Interviewer: The target is bS16, a protein of the small ribosomal subunit in bacteria, and the binder is a nanobody.

The target sequence is: MVVIRMARGGAKKRPFYHIVVADSRSRRDGRFIERLGFYNPIGAVAELRIDKERAAYWLSQGAQPSDTVAGFLKKEGVSKTGVASV

The starting nanobody, numbered sequentially rather than by an antibody scheme, is: EVQLVESGGGLVQPGRSLTLSCAASGFTVSTYIMGWYRQAPGKQRELVAAIIDDLTYYIDSVRGRFTISRDNAKNSIYLQMNSLRPEDTALYYCARTDFIGGTGSLEHYWGQGTQVTVSS

The predicted pose of the binder on its target:
């Protein structure tokens, strides 16, 4: 099963999270198919980015987002049918 | 309407424990990045712990002593605080982190806070 989920990256004292498309059987922080974006909770500018068009594509292919990623995509107007204005 | 209600603070001696609770309404906690922040007198509000799906984060000064958790059935998050120290004294806030669409910036929705005082 293909999923869209967060994976820990970055340095230990400066955590950074990738938003990735992966096989559900892969380890969370291991191999992935495509990186869609990132979340940086710390630093001068806390920030979240996601490639909306690539996310919509993977949703259209049946990828299952985690609860948090699903929340982000909904907020951004991203669904399996495309990207709506928000 | 989005509401966050913290509880569980109090005055405790060093080395003791407290459990903070945050009841959320108007949204589902499991679909957001949720966290605990604290603000000591004269200091800026700082992140203490966060929960992101099944991932948790802690600042170094509380790692190993504090545990963040989420109960989806009660739409609540918690902070278990063990081995409390005087420097943990602060007003503790529950927060929902929102994504500001189109800019990539974040904003937070805050509760009113619950006071934790660690003093001999």
């Amino acid at each position: 099963m293909v999923v869209i989920r967060m994976a820990r990256g970055g340095a230990k004292k400066r955590p950074f999270y990738h938003i990735v498309v992966a096989d559900s059987r892969s380890r969370r922080d291991g191999r992935f198919i495509e990186r869609l974006g990132f979340y940086n909770p710390i630093g001068a500018v806390a920030e979240l980015r996601i490639d909306k068009e690539r996310a919509a594509y993977w949703l259209s292919q049946g990828a299952q987002p985690s609860d948090t990623v699903a929340g982000f995509l909904k907020k951004e107007g991203v669904s399996k049918t495309g990207v709506a204005s928000v | 309407e989005v509401q966050l209600v913290e509880s569980g603070g109090g005055l405790v001696q060093p080395g003791r424990s407290l459990t903070l609770s945050c009841a959320a309404s108007g949204f589902t906690v499991s679909t957001y990045i949720m966290g605990w922040y604290r603000q000591a007198p004269g200091k800026q509000r700082e992140l203490v712990a966060a929960i992101i799906d099944d991932l948790t984060y802690y600042i170094d000064s509380v790692r190993g002593r504090f545990t963040i958790s989420r109960d989806n059935a009660k739409n609540s998050i918690y902070l278990q605080m063990n081995s409390l120290r005087p420097e943990d004294t602060a007003l503790y806030y529950c927060a929902r982190t929102d994504f500001i669409g189109g800019t990539g910036s974040l904003e937070h929705y805050w509760g009113q806070g619950t006071q934790v005082t660690v003093s001999s």

Where is the site?

Designer: The nanobody's binding loops, the CDRs, cover target strands carrying Met6, Tyr17, Tyr39 and Leu48, and a helical stretch carrying Thr68, Phe72 and Lys75. All structures and outcomes here are predictions, with no affinity measurements behind them.

Interviewer: What happens with serine 30 to phenylalanine in the binder's CDR1, together with aspartate 53 to asparagine in CDR2?

Designer: The modelled interface deteriorates. Originally, Ser30 only grazes target Asp67 and Thr68, while Asp53 hydrogen-bonds to target Ser66 and Thr68. Neutral asparagine may accept those bonds less well, but the variant cannot be placed reliably, and neither substitution can be blamed alone.

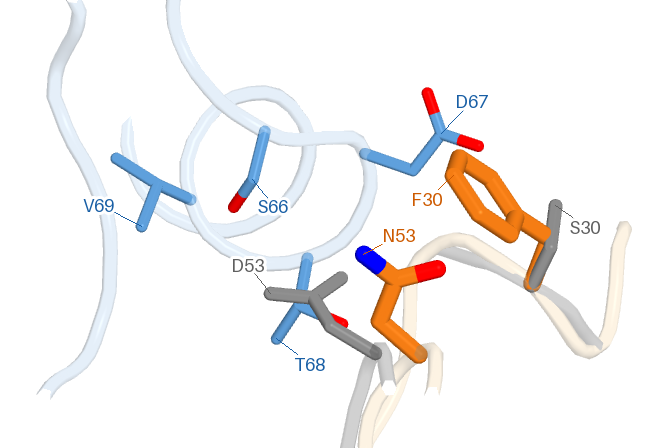
Serine 30 to phenylalanine and aspartate 53 to asparagine, overlaid on the earlier pose, with old side chains gray, new ones orange and target Ser66 through Val69 blue. Dashes in these pictures mark polar contacts in a single prediction; the text follows the consensus of the predictions, so the two can differ.

Interviewer: And serine 30 to arginine, by itself?

Designer: It is predicted to be harmless, with no real gain. Arginine reaches target Asp67 and forms a salt bridge, whose benefit may be offset by the cost of ordering a long, hydrated side chain. The start remains the running best.

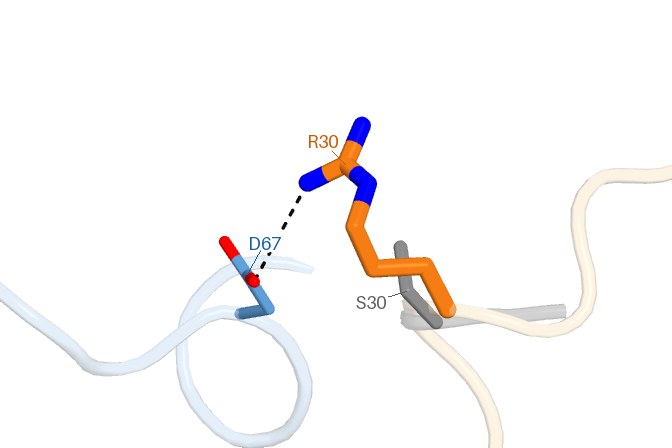
Serine 30 to arginine, beside target Asp67.

Interviewer: What about leucine 106 to asparagine, in CDR3?

Designer: That is expected to hurt. Leucine rests against target Tyr39, Ala46 and Glu47, and a polar amide is probably a poor replacement for that hydrophobic packing. The variant's pose is too uncertain to describe new contacts.

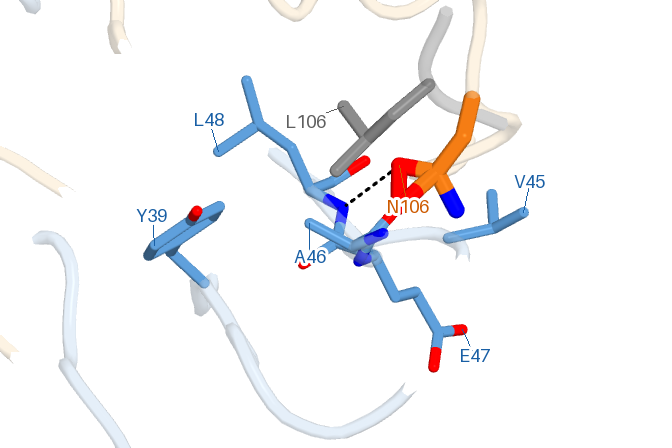
Leucine 106 to asparagine, near target Tyr39, Ala46 and Glu47.

Interviewer: In the same loop, how does phenylalanine 99 to leucine fare?

Designer: The modelled interface improves, and this variant becomes the running best. Both side chains contact target Leu48 and Glu76, and here leucine also meets target Phe72. A smaller, branched hydrophobe may fit between strand and helix more comfortably than a rigid ring.

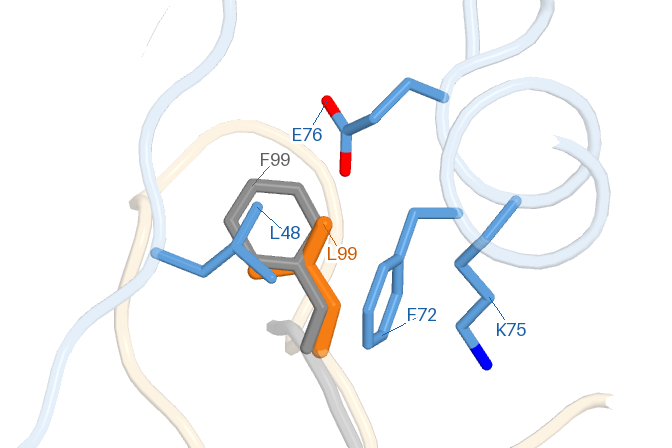
Phenylalanine 99 to leucine, among target Leu48, Phe72, Lys75 and Glu76.

Interviewer: What does glycine 101 to alanine do?

Designer: It is computed to be favorable and is carried forward. Glycine hardly reaches target Glu76, whereas alanine lies against target Val86. The added methyl group offers a little packing and may also steady CDR3.

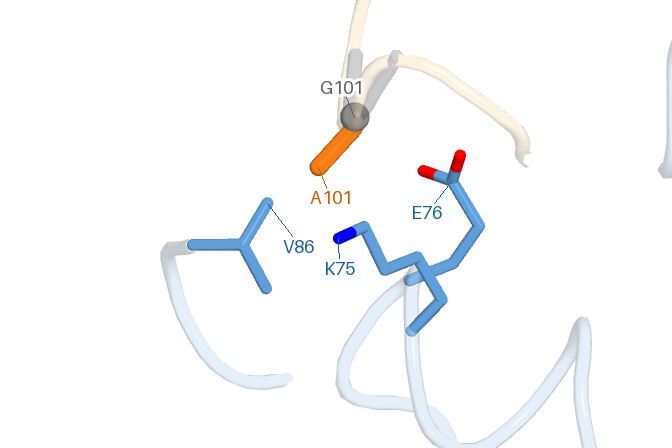
Glycine 101 to alanine, with target Lys75, Glu76 and Val86.

Interviewer: Over in CDR2, what about leucine 55 to alanine?

Designer: This is predicted to impair binding. Leucine spans target Met6, Tyr17 and Arg28, but alanine reaches only the arginine. Binder Asp54 also loses its salt bridge to that arginine. A methyl group seems too short to cover this patch, so leucine stays.

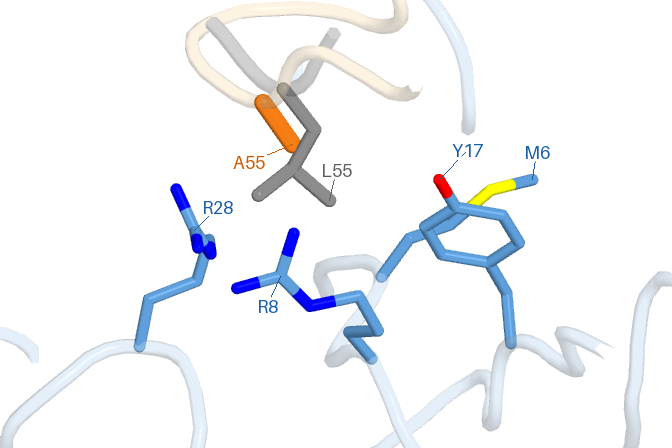
Leucine 55 to alanine, facing target Met6, Tyr17 and Arg28.

Interviewer: And tyrosine 57 to asparagine, further along that loop?

Designer: It is expected to help, giving a new running best. Tyrosine contacts target Pro15 and Ile42, while asparagine sits against target Arg8, Pro15 and Tyr17. The binder's framework residue Leu47 now meets target Pro15 and Pro41, which suggests that removing the ring lets neighboring surfaces close together.

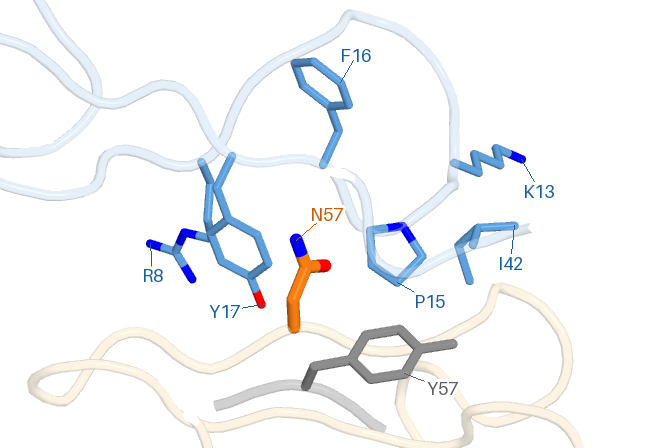
Tyrosine 57 to asparagine, with target Arg8, Pro15, Tyr17 and Ile42.

Interviewer: Next door, what comes of threonine 56 to asparagine?

Designer: The modelled interface is essentially unchanged, and threonine is retained. Either residue hydrogen-bonds to target Arg8 through its own backbone, so the side chain probably matters little.

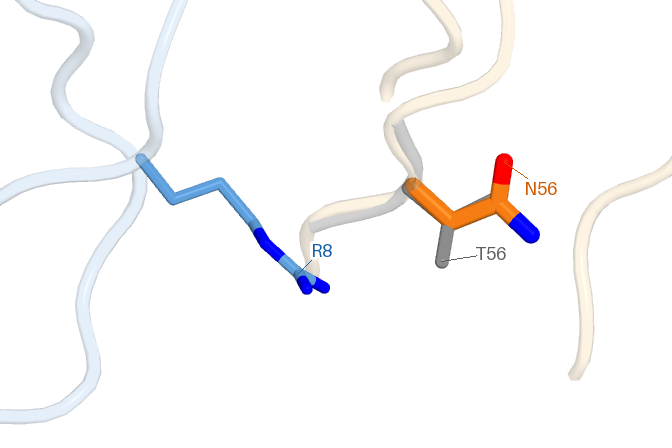
Threonine 56 to asparagine, beside target Arg8.

Interviewer: How about isoleucine 52 to threonine?

Designer: The modelled interface deteriorates sharply. Isoleucine sits among target Met6, Tyr17, Tyr39 and Thr68. Threonine keeps the first two contacts, loses the third and hydrogen-bonds to the fourth. That bond apparently cannot repay the cost of putting a hydroxyl into largely hydrophobic surroundings.

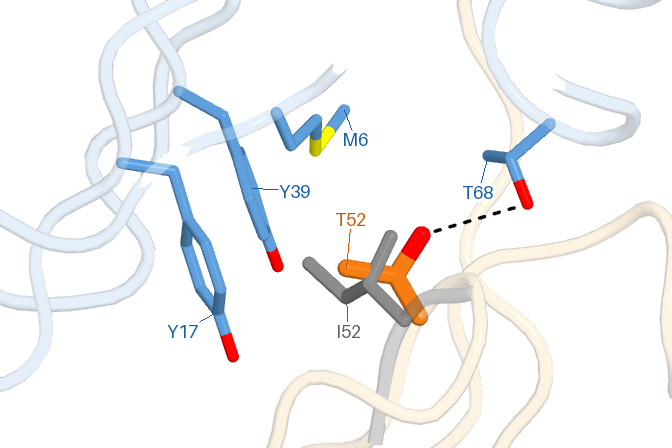
Isoleucine 52 to threonine, among target Met6, Tyr17, Tyr39 and Thr68.

Interviewer: What if aspartate 54 to tryptophan comes with leucine 99 to tyrosine?

Designer: The pair is computed to be highly unfavorable. Either residue at 54 only brushes target Arg28. Tyr99 keeps leucine's contacts with target Leu48, Phe72, Lys75 and Glu76, and adds a hydrogen bond to the glutamate. These contacts do not explain the decline, and the two effects cannot be separated.

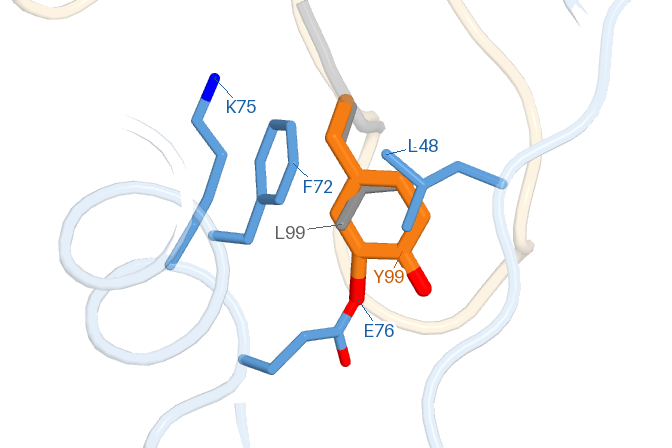
Leucine 99 to tyrosine, with target Leu48, Phe72, Lys75 and Glu76.

Interviewer: And alanine 50 to leucine, combined with leucine 106 to valine?

Designer: Together they are predicted to improve binding, and both enter the running best. In CDR2, Ala50 scarcely meets target Tyr17, whereas leucine packs against it and target Pro41. At binder position 106, valine trades target Tyr39, Ala46 and Glu47 for Leu48. Both positions stay hydrophobic, and either could account for the gain.

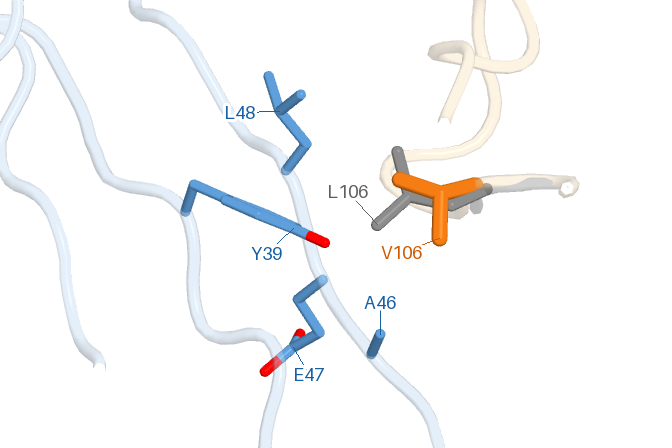
Leucine 106 to valine, near target Tyr39, Ala46, Glu47 and Leu48.

Interviewer: What is the effect of serine 105 to glycine?

Designer: It is computed to be neutral, so serine stays. Serine only skims target Ala46 and Leu48, and glycine skims just the alanine, so there seems little to lose.

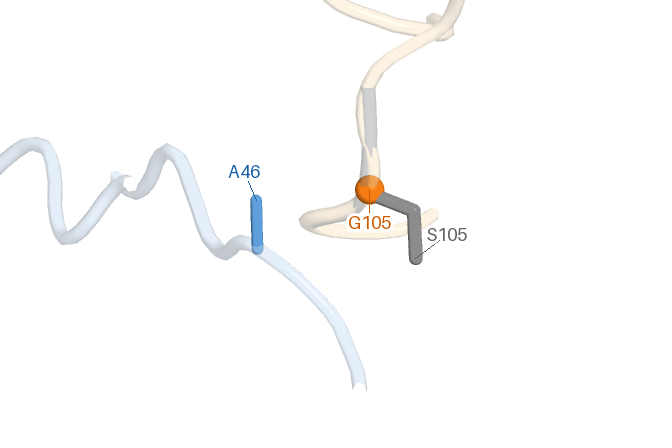
Serine 105 to glycine, beside target Ala46.

Interviewer: How does a variant with leucine 50 to aspartate and alanine 101 to leucine do?

Designer: It is predicted to be very harmful. Asp50 hydrogen-bonds to target Tyr17 but gives up the contact with target Pro41. Ala101 rests on target Lys75 in the running best, while leucine there reaches target Leu48, Ile50, Lys52, Phe72 and Glu76. Binder Ile33 meanwhile loses target Phe72. A buried charge at 50, crowding at 101, or both could be responsible.

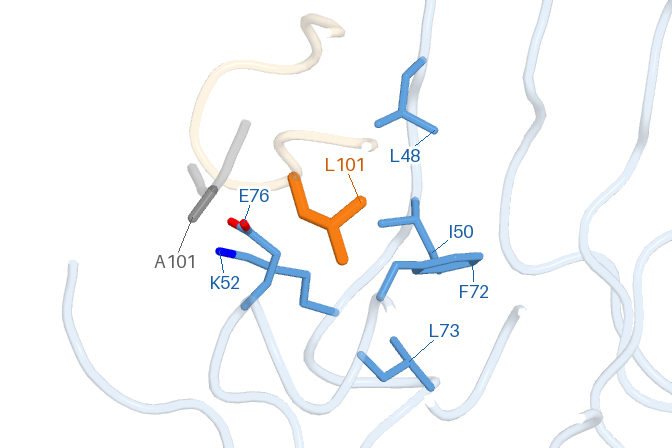
Alanine 101 to leucine, with the old binder overlaid on the new pose, near target Leu48, Ile50, Lys52, Phe72 and Glu76.

Interviewer: What about leucine 99 to phenylalanine, restoring the starting residue?

Designer: That is expected to hurt badly. Phenylalanine now has the same partners as leucine, including target Phe72, so merely reaching that residue cannot explain the preference. The losses lie elsewhere: binder Leu50 leaves target Tyr17, and binder Val106 leaves target Leu48. The ring may shift how the nanobody sits.

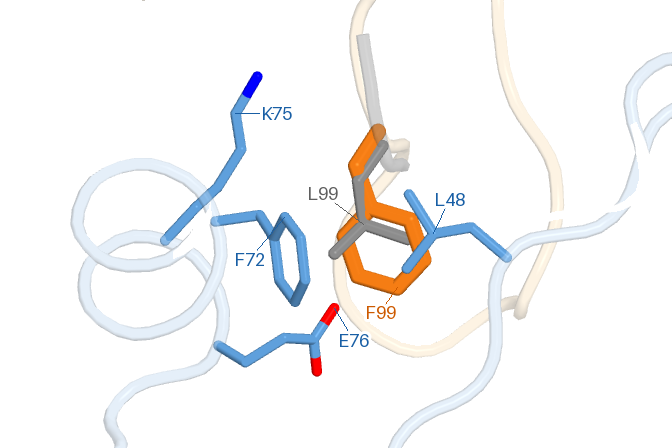
Leucine 99 to phenylalanine, among target Leu48, Phe72, Lys75 and Glu76.

Interviewer: In CDR1, what follows from isoleucine 33 to tryptophan?

Designer: It is predicted to impair binding severely. Isoleucine lies against target Tyr39 and Phe72. Tryptophan keeps the tyrosine, loses the phenylalanine and reaches target Met6, Leu48 and Thr68, hydrogen-bonding to the last. Binder Thr31, Ile52 and Ala101 all lose contacts, suggesting that the large ring makes room at the expense of other packing.

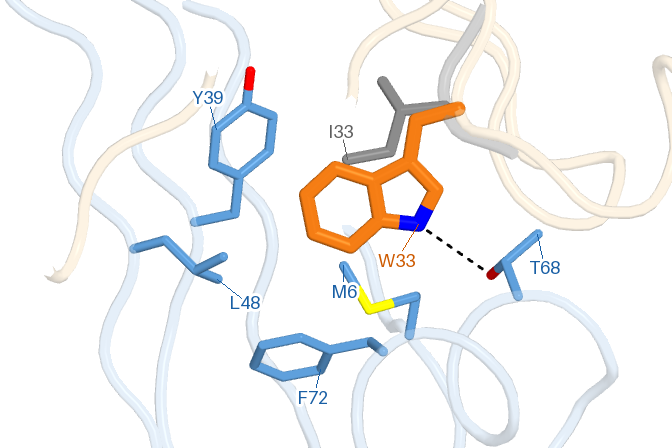
Isoleucine 33 to tryptophan, with target Met6, Tyr39, Leu48, Thr68 and Phe72.

Interviewer: And asparagine 57 to histidine?

Designer: This substitution is computed to be unfavorable. Asparagine touches target Pro15 and Tyr17, and histidine only the proline. Despite some gains elsewhere, binder Leu47 loses target Pro15, Pro41 and Ile42. As with tyrosine, a ring here may hold the framework away from the target.

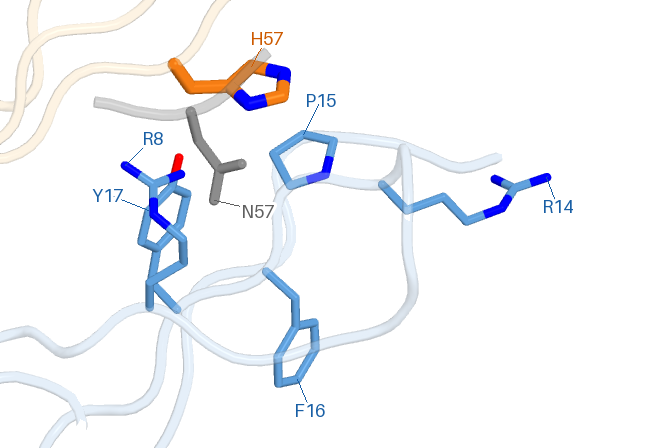
Asparagine 57 to histidine, near target Pro15, Phe16 and Tyr17.

Interviewer: What happens with isoleucine 52 to valine?

Designer: It is predicted to be harmless but no better, so isoleucine stays. Valine keeps target Met6, Tyr17 and Thr68 and loses target Tyr39. Threonine is similar in size and loses that same contact, which points to polarity as the likelier cause of its poor showing.

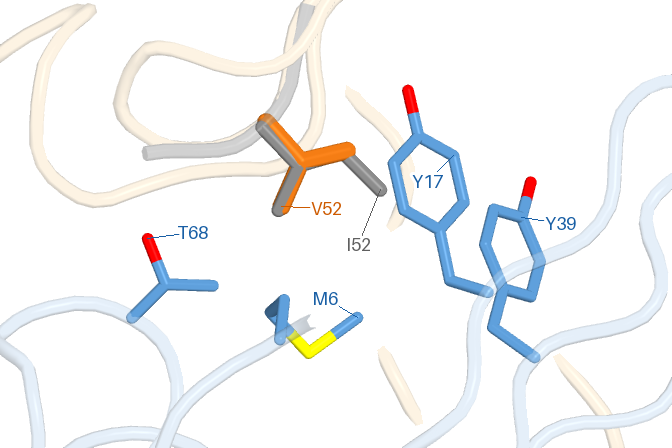
Isoleucine 52 to valine, among target Met6, Tyr17, Tyr39 and Thr68.

Interviewer: How about glycine 104 to alanine, in CDR3?

Designer: That is expected neither to help nor to hurt, and glycine is kept. The backbone-to-backbone hydrogen bond with target Leu48 persists, and alanine's added contact with target Arg49 brings no evident benefit.

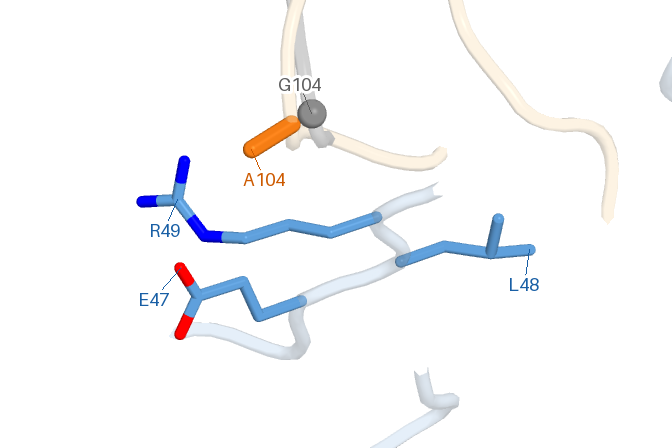
Glycine 104 to alanine, alongside target Glu47, Leu48 and Arg49.

Interviewer: Which design is the best overall?

Designer: It combines alanine 50 to leucine, tyrosine 57 to asparagine, phenylalanine 99 to leucine, glycine 101 to alanine and leucine 106 to valine. The modelled interface improves greatly over the start, and the pose is predicted with confidence.

Its sequence is: EVQLVESGGGLVQPGRSLTLSCAASGFTVSTYIMGWYRQAPGKQRELVALIIDDLTNYIDSVRGRFTISRDNAKNSIYLQMNSLRPEDTALYYCARTDLIAGTGSVEHYWGQGTQVTVSS

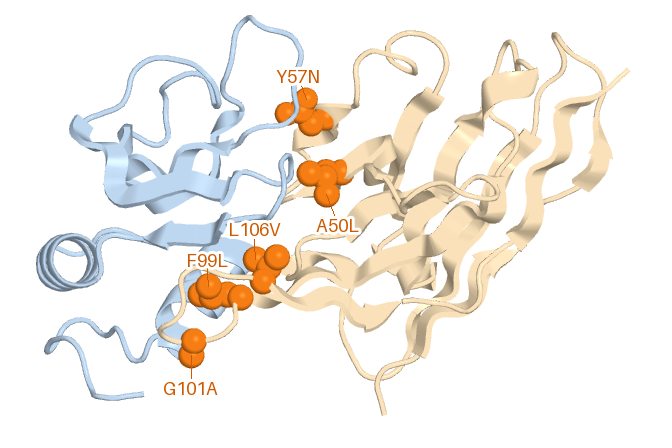
The whole final complex, with the target pale blue, the binder pale orange and side chains that differ from the start as orange spheres.

Interviewer: So what does this target want from a binder?

Designer: The predictions favor aliphatic side chains of moderate size at the center. Binder Ile33 covers target Tyr39 and Phe72, while Leu55 and isoleucine or valine at 52 cover target Met6 and Tyr17. Binder Leu99 fits between target Leu48 and Phe72, with alanine preferred to glycine nearby at 101. Binder Leu50 and Val106 are favored as a pair, and a compact asparagine at 57 appears to let the framework reach the target's loops.

Polar contacts surround this packing. Binder Asp53 hydrogen-bonds to target Ser66 and Thr68, and binder Asp98 pairs with target Lys75, though no variant isolates either contribution. Binder positions 56 and 104 bond through their backbones and tolerate the modest substitutions tried.

The predictions argue against rings at binder positions 33, 57 and 99, polar side chains at 52 and 106, and trimming 55 to alanine. They favor side chains that fit while leaving the surrounding packing intact, even over those that make more contacts of their own.